# Designing a nanobody against a BglG family transcription antiterminator

The target is a BglG family transcription antiterminator: MGTAQLLLLKLKNQFPNELNILGTTEYYELKKQPLYDIDFVISTIPIPEKLPVPVIQISTLLGNQDVSKIEKLVHHDFEIIENYMRKSFTYLKRDFSSKEEVIYFLGDRLMEDGIVNSNFIHSVLERENYSPTSFGNLVAIPHPMDPQVNDTFWSIVTLKQPIQWDDKPVQFICLLNVSKQNQMEESKPMYDVLMKLLDNRRIIHRLLQCETYEELKKVLRSL

The starting nanobody, numbered sequentially rather than by an antibody scheme, is: QVQLQESGGGLVQPGGSLRLSCSASGSISSFDSMGWYRQALGKQRELVANIWSNGKEYYIDSVKGRFTISRDNAKNMVYLQMNSLKPEDTAVYFCNALKFLQKLNILHESYWGQGTQVTVSS

Predicted structure:
């Protein structure tokens, strides 16, 4: 009956779906542990060394402030995703038969709102002609050859059934509307989150079941 | 850092020809695309033609059959041969290079020249 075992149980109860707790270790053993595949370390004592992963210091009581610290870290990816999502550019359970139909639909919606001109659609289609943006796991990430918008955001489509996007099936589409400003700094966090989504088959299948924007956001919080 | 410099613009009569050149200060073989955009007075910049690293070429409909893009990787040059010029082709022409920064070709970096004026006067 150790303090570490009680804290471990509290963490599992508080974050049953957000944390995959791989184990516990003593402080002096910490630098001997492989931190490959570890997202962060939770500690009840100060750790003066710089580790290759974030360290969260909490109390053994797991108070409200401690819970808040952990929530910010486990939902970091969703905070990034939420910054790019737009309800008005999210289209669920649609019935399209080709990548061209999807690209024209999304481009036309952006043109109707005055965000882009007809050059945007042609740029996305020509980018597709170079190399398809179907990346596996039912996902396509179409984008123009050059940035054409003022603020970065995503246009999202889910399909009722998959379509062939060249040589791969696609059912989840994320059109990248990348800003003409700060493209490089902005793109790295976005890219990292998109890669995690592409590698998560379970999340994609859950996203495809969503009928509302709020359902979509709820699934993405579990990423 | 690669710099792009256009040349070959000028004044030409309808039906005439011009050849635009784009010189790069470094190797163009590292780019995924080289191309030409144009901007007419009071209009937005538009893609005219590009050539991908795999050799595929693209042209907007209004210039197909009249314009030919080519590149010479050894000389770090990209060319736009413009034949049967029309007054509607009057614009500043910009050389562009595009490089994808990530394996999935999602993130890209764009380089632009200063532009060269092409005027087709009746």
């Amino acid at each position: 009956m150790g303090t570490a075992q009680l804290l471990l149980l509290k963490l599992k109860n508080q974050f049953p779906n957000e944390l995959n707790i791989l184990g516990t270790t003593e402080y002096y053993e910490l630098k001997k542990q492989p931190l490959y595949d570890i997202d962060f370390v939770i500690s009840t004592i100060p750790i003066p060394e710089k580790l290759p992963v974030p360290v969260i210091q909490i109390s053994t009581l797991l108070g409200n402030q401690d819970v808040s610290k952990i929530e910010k870290l486990v939902h970091h990816d969703f905070e990034i995703i939420e910054n790019y999502m737009r309800k008005s550019f999210t289209y669920l359970k649609r019935d399209f038969s080709s990548k061209e139909e999807v690209i024209y639909f999304l481009g036309d919606r952006l043109m109707e709102d005055g965000i882009v001109n007809s050059n945007f659609i042609h740029s996305v289609l020509e980018r597709e002609n170079y190399s398809p943006t179907s990346f596996g796991n039912l996902v396509a990430i179409p984008h123009p050859m050059d940035p054409q918008v003022n603020d970065t955001f995503w246009s999202i489509v889910t399909l009722k059934q998959p379509i062939q996007w060249d040589d791969k099936p696609v059912q989840f589409i994320c059109l990248l509307n990348v800003s003409k400003q700060n493209q490089m700094e902005e793109s790295k966090p976005m890219y990292d989150v998109l890669m995690k989504l592409l590698d998560n088959r379970r999340i994609i299948h859950r996203l495809l079941q969503c009928e509302t924007y709020e359902e979509l956001k709820k699934v993405l919080r579990s990423l | 850092q690669v710099q792009l410099q256009e040349s070959g613009g000028g004044l030409v009569q309808p039906g005439g020809s011009l050849r635009l050149s784009c010189s790069a200060s470094g190797s163009i073989s590292s780019f995924d695309s080289m191309g030409w955009y144009r901007q007419a007075l009071g209009k937005q910049r538009e893609l005219v033609a590009n050539i991908w690293s795999n050799g595929k070429e693209y042209y907007i409909d209004s210039v197909k059959g009249r314009f030919t893009i080519s590149r010479d990787n050894a000389k770090n040059m990209v060319y736009l041969q413009m034949n049967s010029l029309k007054p509607e082709d009057t614009a500043v022409y910009f050389c562009n290079a595009l490089k994808f920064l990530q394996k999935l070709n999602i993130l890209h970096e764009s380089y632009w020249g200063q532009g060269t004026q092409v005027t087709v006067s009746s």

Every structure here is computed, and every binding outcome is a prediction from a modeled interface, not a measurement.

## 1. Q102D

Would the Q102D candidate outcompete the starting nanobody for the target?

Yes, it is predicted to, by a wide margin. In the binder's CDR3 loop, Gln102 has no lasting contact with the target, whereas Asp102 rests against target Tyr191 and hydrogen-bonds to it. A short side chain ending in a carboxylate is a good partner for a tyrosine hydroxyl, which may be part of the gain. Elsewhere, binder Glu46 meets target Asn119, and binder Asp32 lets go of target Tyr130. Q102D is carried forward.

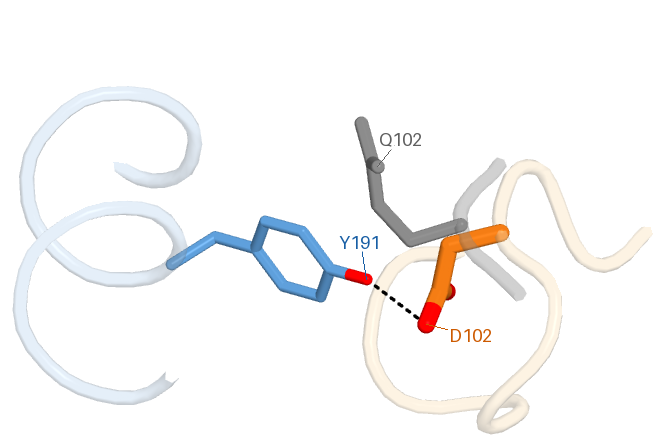
Q102D beside target Tyr191, with the old side chain gray, the new one orange and the target residue blue. Throughout, dashed lines are the polar contacts of just the one model drawn; the text counts only contacts that most of the models share.

## 2. W52F and N105A

Briefly, what do W52F and N105A do to binding?

They have no appreciable predicted effect. In CDR2, Phe52 lies against target Tyr130 and Met145 as tryptophan does. It also touches target Glu126, but lacks the ring NH to hydrogen-bond with it. Binder Asn50 takes over that bond, perhaps compensating. In CDR3, Ala105 gives up a hydrogen bond to target Ser131 but keeps the backbone bonds to target Arg127 and His143. The pair is not adopted.

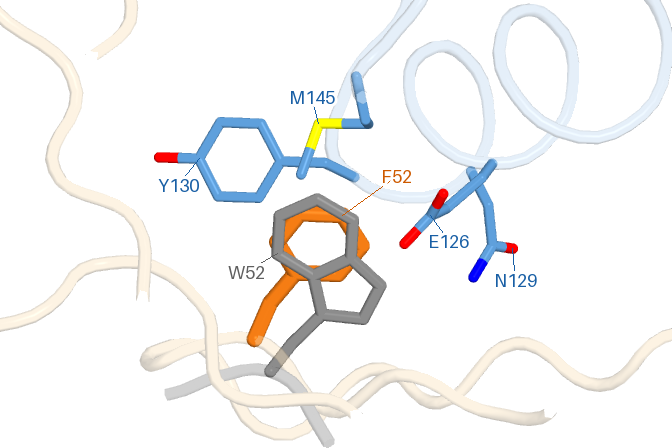
W52F among target Glu126, Asn129, Tyr130 and Met145.

## 3. L98K

Would swapping the best design so far for the L98K candidate improve our binder?

No, it is predicted to be a lateral move. Leu98, early in CDR3, only grazes target Met145, while Lys98 forms a salt bridge with target Asp146, which also gains a hydrogen bond from binder Tyr37. However, binder Asp102 loses its hydrogen bond to target Tyr191, and binder Glu46 leaves target Asn119. The gains and losses may cancel, and the best design so far stands.

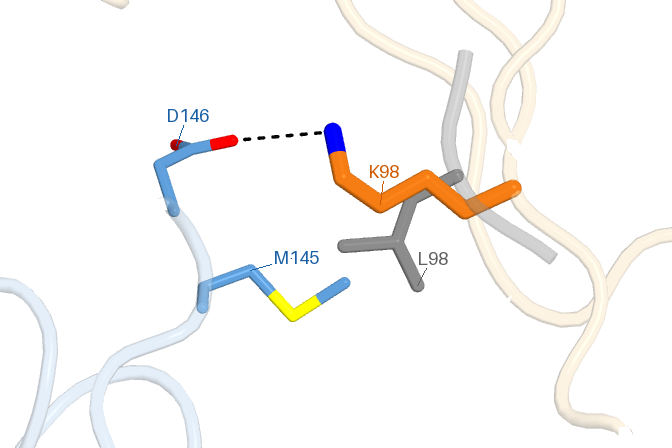
L98K next to target Met145 and Asp146.

## 4. N105A

Should I prioritize N105A alone when choosing which binders to make?

There is no particular reason to, as predicted binding is about the same. The asparagine's hydrogen bond to target Ser131 goes, but the bonds to target Arg127 and His143 come from the binder's backbone and survive. Binder Leu47 also picks up target Glu126. The asparagine side chain seems dispensable, though the best design so far still carries only Q102D.

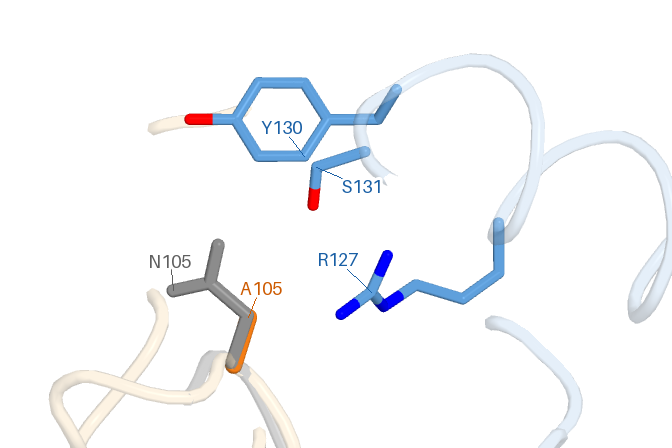
N105A near target Arg127, Tyr130 and Ser131.

## 5. D102Y

Does D102Y raise, lower or preserve binding to the target?

It lowers predicted binding sharply. Tyr102 leans on target Lys188 and Tyr191 but does not reproduce the aspartate's hydrogen bond to the latter. Since glutamine also does much worse, this position appears to favor a short, negatively charged side chain over a larger neutral one. Asp102 stays.

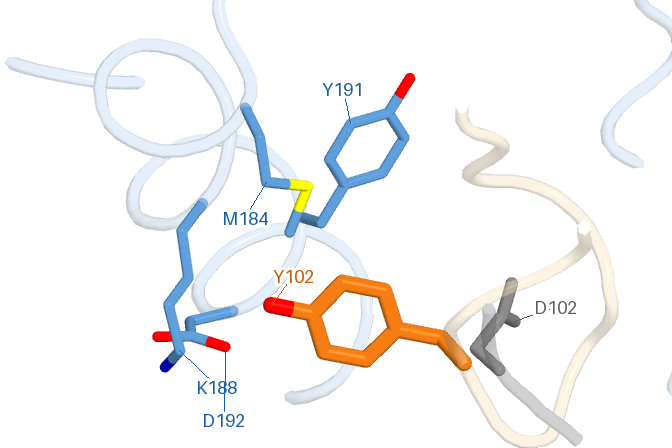
D102Y with target Met184, Lys188, Tyr191 and Asp192.

## 6. E57T

Would the E57T candidate outcompete the best design so far?

Plausibly not, since they are predicted to be evenly matched. Neither glutamate nor threonine at this CDR2 position keeps in contact with the target, so the interface probably has little to gain or lose. Glu57 is retained.

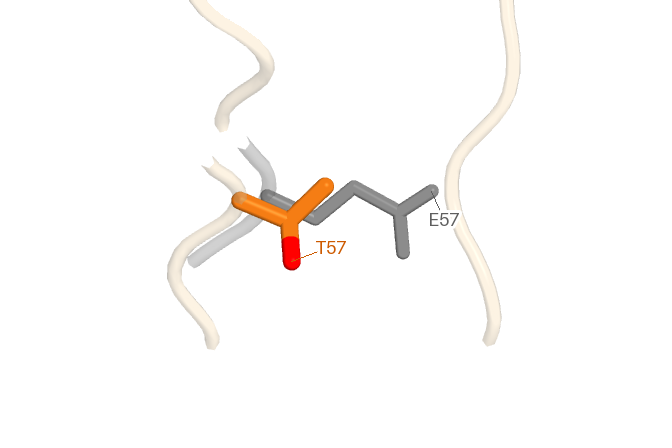
E57T, with no target residue close enough to be drawn.

## 7. Y58L, L101I and I106H

In short, how do Y58L, L101I and I106H affect binding?

They are predicted to impair it severely. Before the change, binder Tyr58 touches target Glu126, binder Leu101 touches target Met184, and binder Ile106 nestles among target Phe135, His143 and Tyr191. The candidate cannot be placed reliably on the target, so its contacts are unknown. A polar histidine may suit that aromatic patch poorly, but no single substitution can be blamed. All three are dropped.

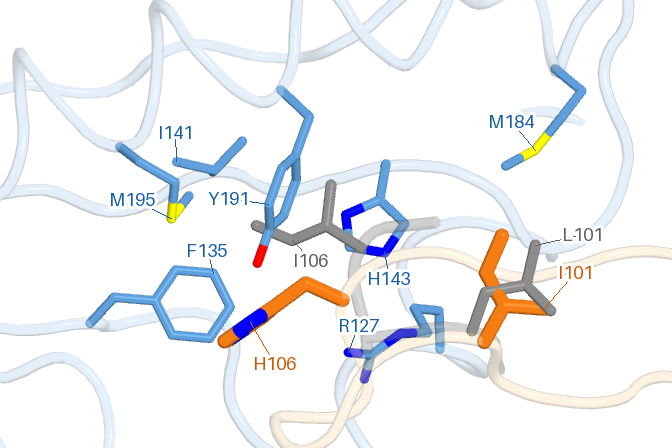
I106H and L101I laid onto the earlier design's pose, near target residues including Phe135, His143, Met184 and Tyr191.

## 8. W52F, L98K and N105A

Would switching to a candidate with W52F, L98K and N105A improve our binder?

Yes, an improvement is predicted. Lys98 now both lies along target Met145, which leucine only brushes, and forms the salt bridge with target Asp146. Lysine's hydrocarbon stem and charged tip suit these two neighbors. Phe52 covers target Glu126, Tyr130 and Met145, with binder Asn50 again replacing the tryptophan's hydrogen bond. Ala105 keeps only the backbone bond to target His143.

Neither L98K nor the other pair helps separately, so the benefit seems to need a combination. It comes despite binder Asp102 losing its hydrogen bond to target Tyr191, suggesting that bond is not the aspartate's whole contribution. All three substitutions are carried forward.

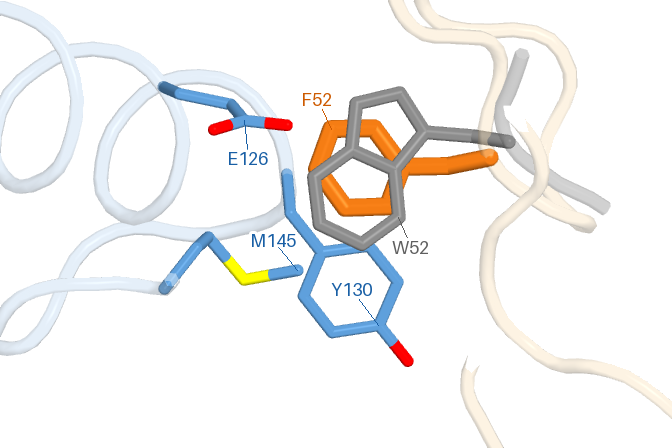
W52F with target Glu126, Tyr130 and Met145.

## 9. S33M, K56W and Y58L

Should I prioritize a binder with S33M, K56W and Y58L?

No, predicted binding falls steeply. In CDR1, Met33 makes fuller contact with target Met145 than serine does. In CDR2, Trp56 lies against target Asn129 and Tyr130 but forfeits the lysine's hydrogen bond to the Asn129 backbone. Leu58 still touches target Glu126, yet loses the tyrosine's hydrogen bond to target His122 and its contact with target Leu125. Binder Gln44 and Asn50 lose hydrogen bonds too. The new nonpolar contacts apparently cannot repay these losses, and the candidate is set aside.

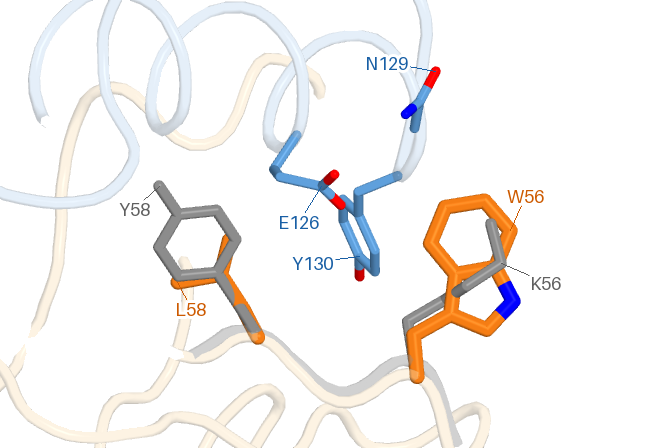
Y58L and K56W near target Glu126, Asn129 and Tyr130, with the old binder laid onto the new pose.

## 10. F52P and L107K

Do F52P and L107K raise, lower or preserve binding?

They are expected to lower it greatly. Pro52 keeps contact with target Tyr130 but not with target Glu126 or Met145, and binder Asn50 loses its hydrogen bond to that glutamate. In CDR3, Lys107 touches target Met184 where leucine touches target Ser187. The missing ring, proline's backbone constraint or the new charge could each contribute. Neither substitution is kept.

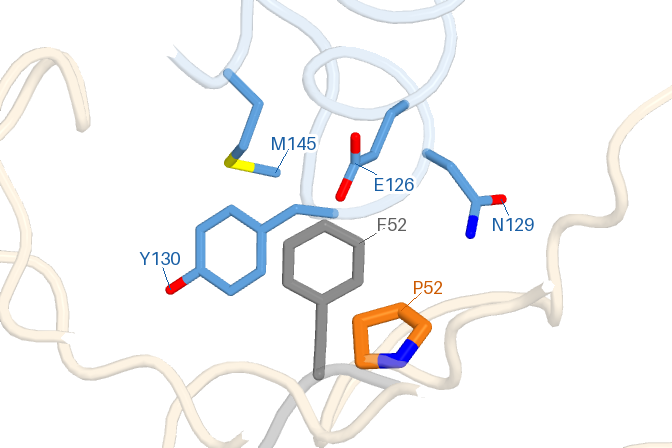
F52P beside target Glu126, Asn129, Tyr130 and Met145.

## 11. K103P and L107F

Would a candidate with K103P and L107F outcompete the best design so far?

Yes, it is predicted to. While Leu107 rests on target Ser187, Phe107 spreads across target Met184, Ser187 and Tyr191, a broad ring along one face of a helix. Binder Asp102 and Ile106 also regain contacts with target Tyr191, although binder Leu101 leaves target Met184. Pro103, like the lysine, hardly reaches the target but might stiffen the loop. The two contributions cannot be separated, and both substitutions are carried forward.

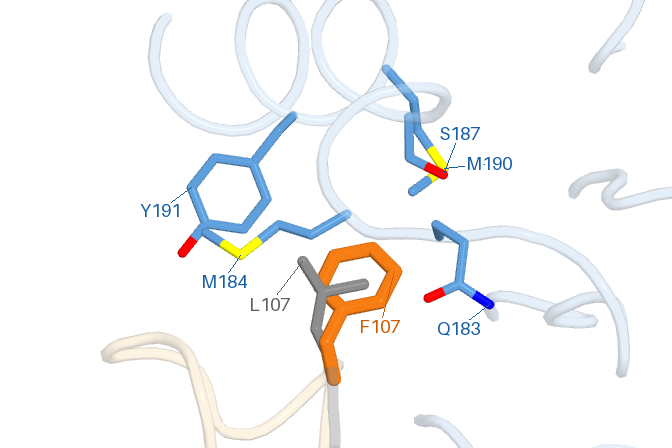
L107F alongside target Gln183, Met184, Ser187, Met190 and Tyr191.

## 12. F52R, E57Y and A105L

Briefly, what becomes of binding with F52R, E57Y and A105L?

It is predicted to suffer badly. Arg52 hydrogen-bonds to the backbone of target Tyr130 but abandons the ring's contacts with target Glu126 and Met145, and binder Asn50 also leaves that glutamate. Tyr57 loses the backbone hydrogen bond that Glu57 now makes to target Asn129. Leu105 keeps its backbone bonds and adds contact with target Arg127. The losses cluster in CDR2, making it the likelier source of trouble. None of the three is adopted.

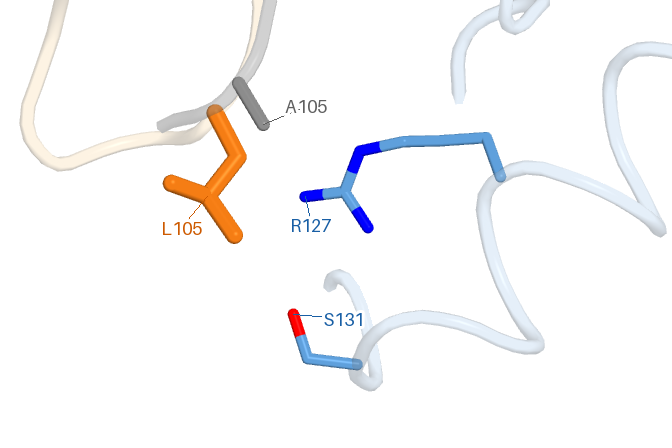
A105L near target Arg127 and Ser131.

## 13. F52Y, F100W and F107M

Would trading the best design so far for one with F52Y, F100W and F107M be an improvement?

No, it is a predicted setback. Tyr52 and Trp100 keep the phenylalanines' contacts and add hydrogen bonds to target Glu126 and Tyr130, respectively. Met107, however, touches target Ser187 and Lys188, giving up target Met184 and Tyr191, and binder Tyr58 loses its bond to target His122. The new bonds seem not to offset these losses, so all three phenylalanines stay.

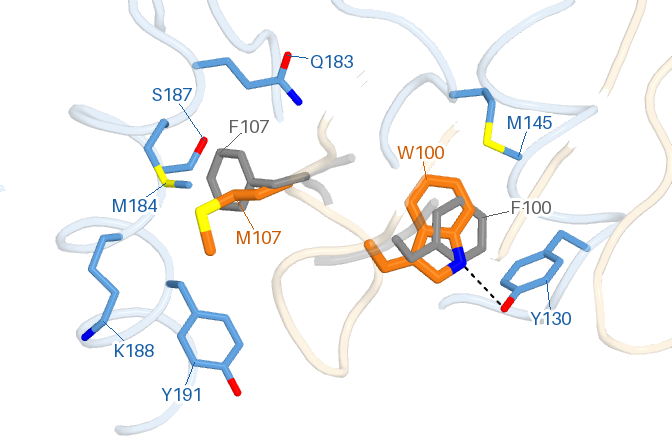
F107M and F100W with target residues including Tyr130, Met145, Met184, Ser187 and Tyr191.

## 14. Y58K and D102A

Should I put Y58K with D102A high on my list to make?

No, predicted binding drops a long way. Binder Tyr58 hydrogen-bonds to target His122 and lies over target Leu125, Glu126 and Asn129, while binder Asp102 engages target Met184 and Tyr191. With both replaced, no dependable pose emerges to show new contacts. Weakening two separate footholds is a plausible cause, and the candidate is discarded.

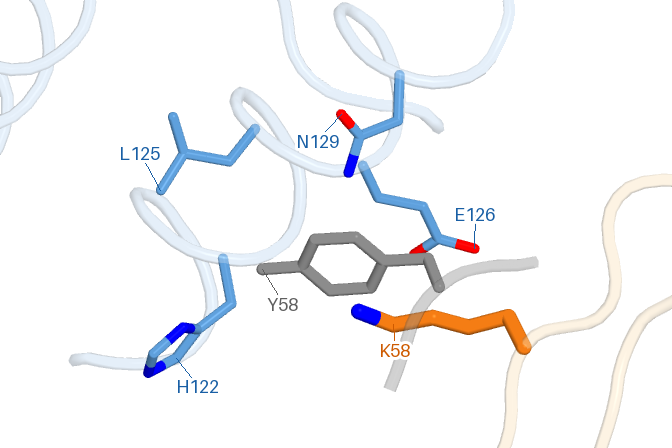
Y58K near target His122, Leu125, Glu126 and Asn129.

## What does this target want from a binder?

Candidate 11 is the best overall, with a confidently modeled interface and far better predicted binding than the start. It carries W52F, L98K, Q102D, K103P, N105A and L107F: QVQLQESGGGLVQPGGSLRLSCSASGSISSFDSMGWYRQALGKQRELVANIFSNGKEYYIDSVKGRFTISRDNAKNMVYLQMNSLKPEDTAVYFCNAKKFLDPLAIFHESYWGQGTQVTVSS

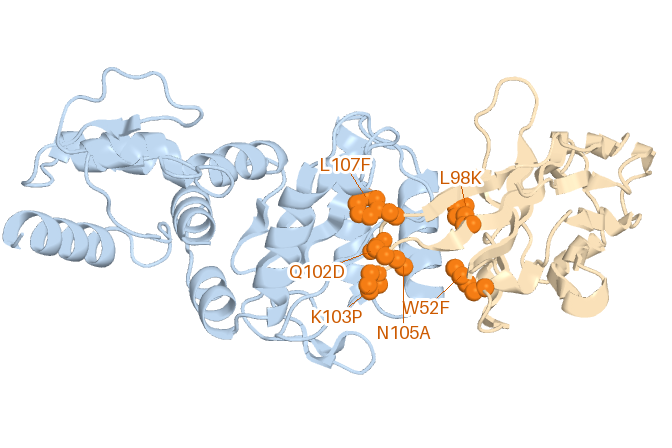
The final complex, with the target pale blue, the binder pale orange and side chains that differ from the start as orange spheres.

In CDR3, the predictions favor a short acidic residue at 102 facing target Tyr191, the clearest single gain. Around it, hydrophobic Leu104, Ile106 and Phe107 cover target Phe135, Leu176, Met184 and Tyr191, with Phe107 favored alongside Pro103. Binder position 105 works through its backbone, so alanine suffices. Lys98 complements target Met145 and Asp146, though its benefit appears only in company with W52F and N105A.

Toward the target helix running from His122 to Tyr130, the predictions favor aromatic binder residues, namely Phe52 and Tyr58, supported by Phe100 and by the hydrogen bond from Asn50 to target Glu126.

They disfavor glutamine or tyrosine at binder position 102. Every candidate that removes the aromatic ring at 52 or 58 is also predicted to bind far worse, although each carries other substitutions. A new hydrogen bond or salt bridge is no assurance of better predicted binding when existing contacts are lost along the way.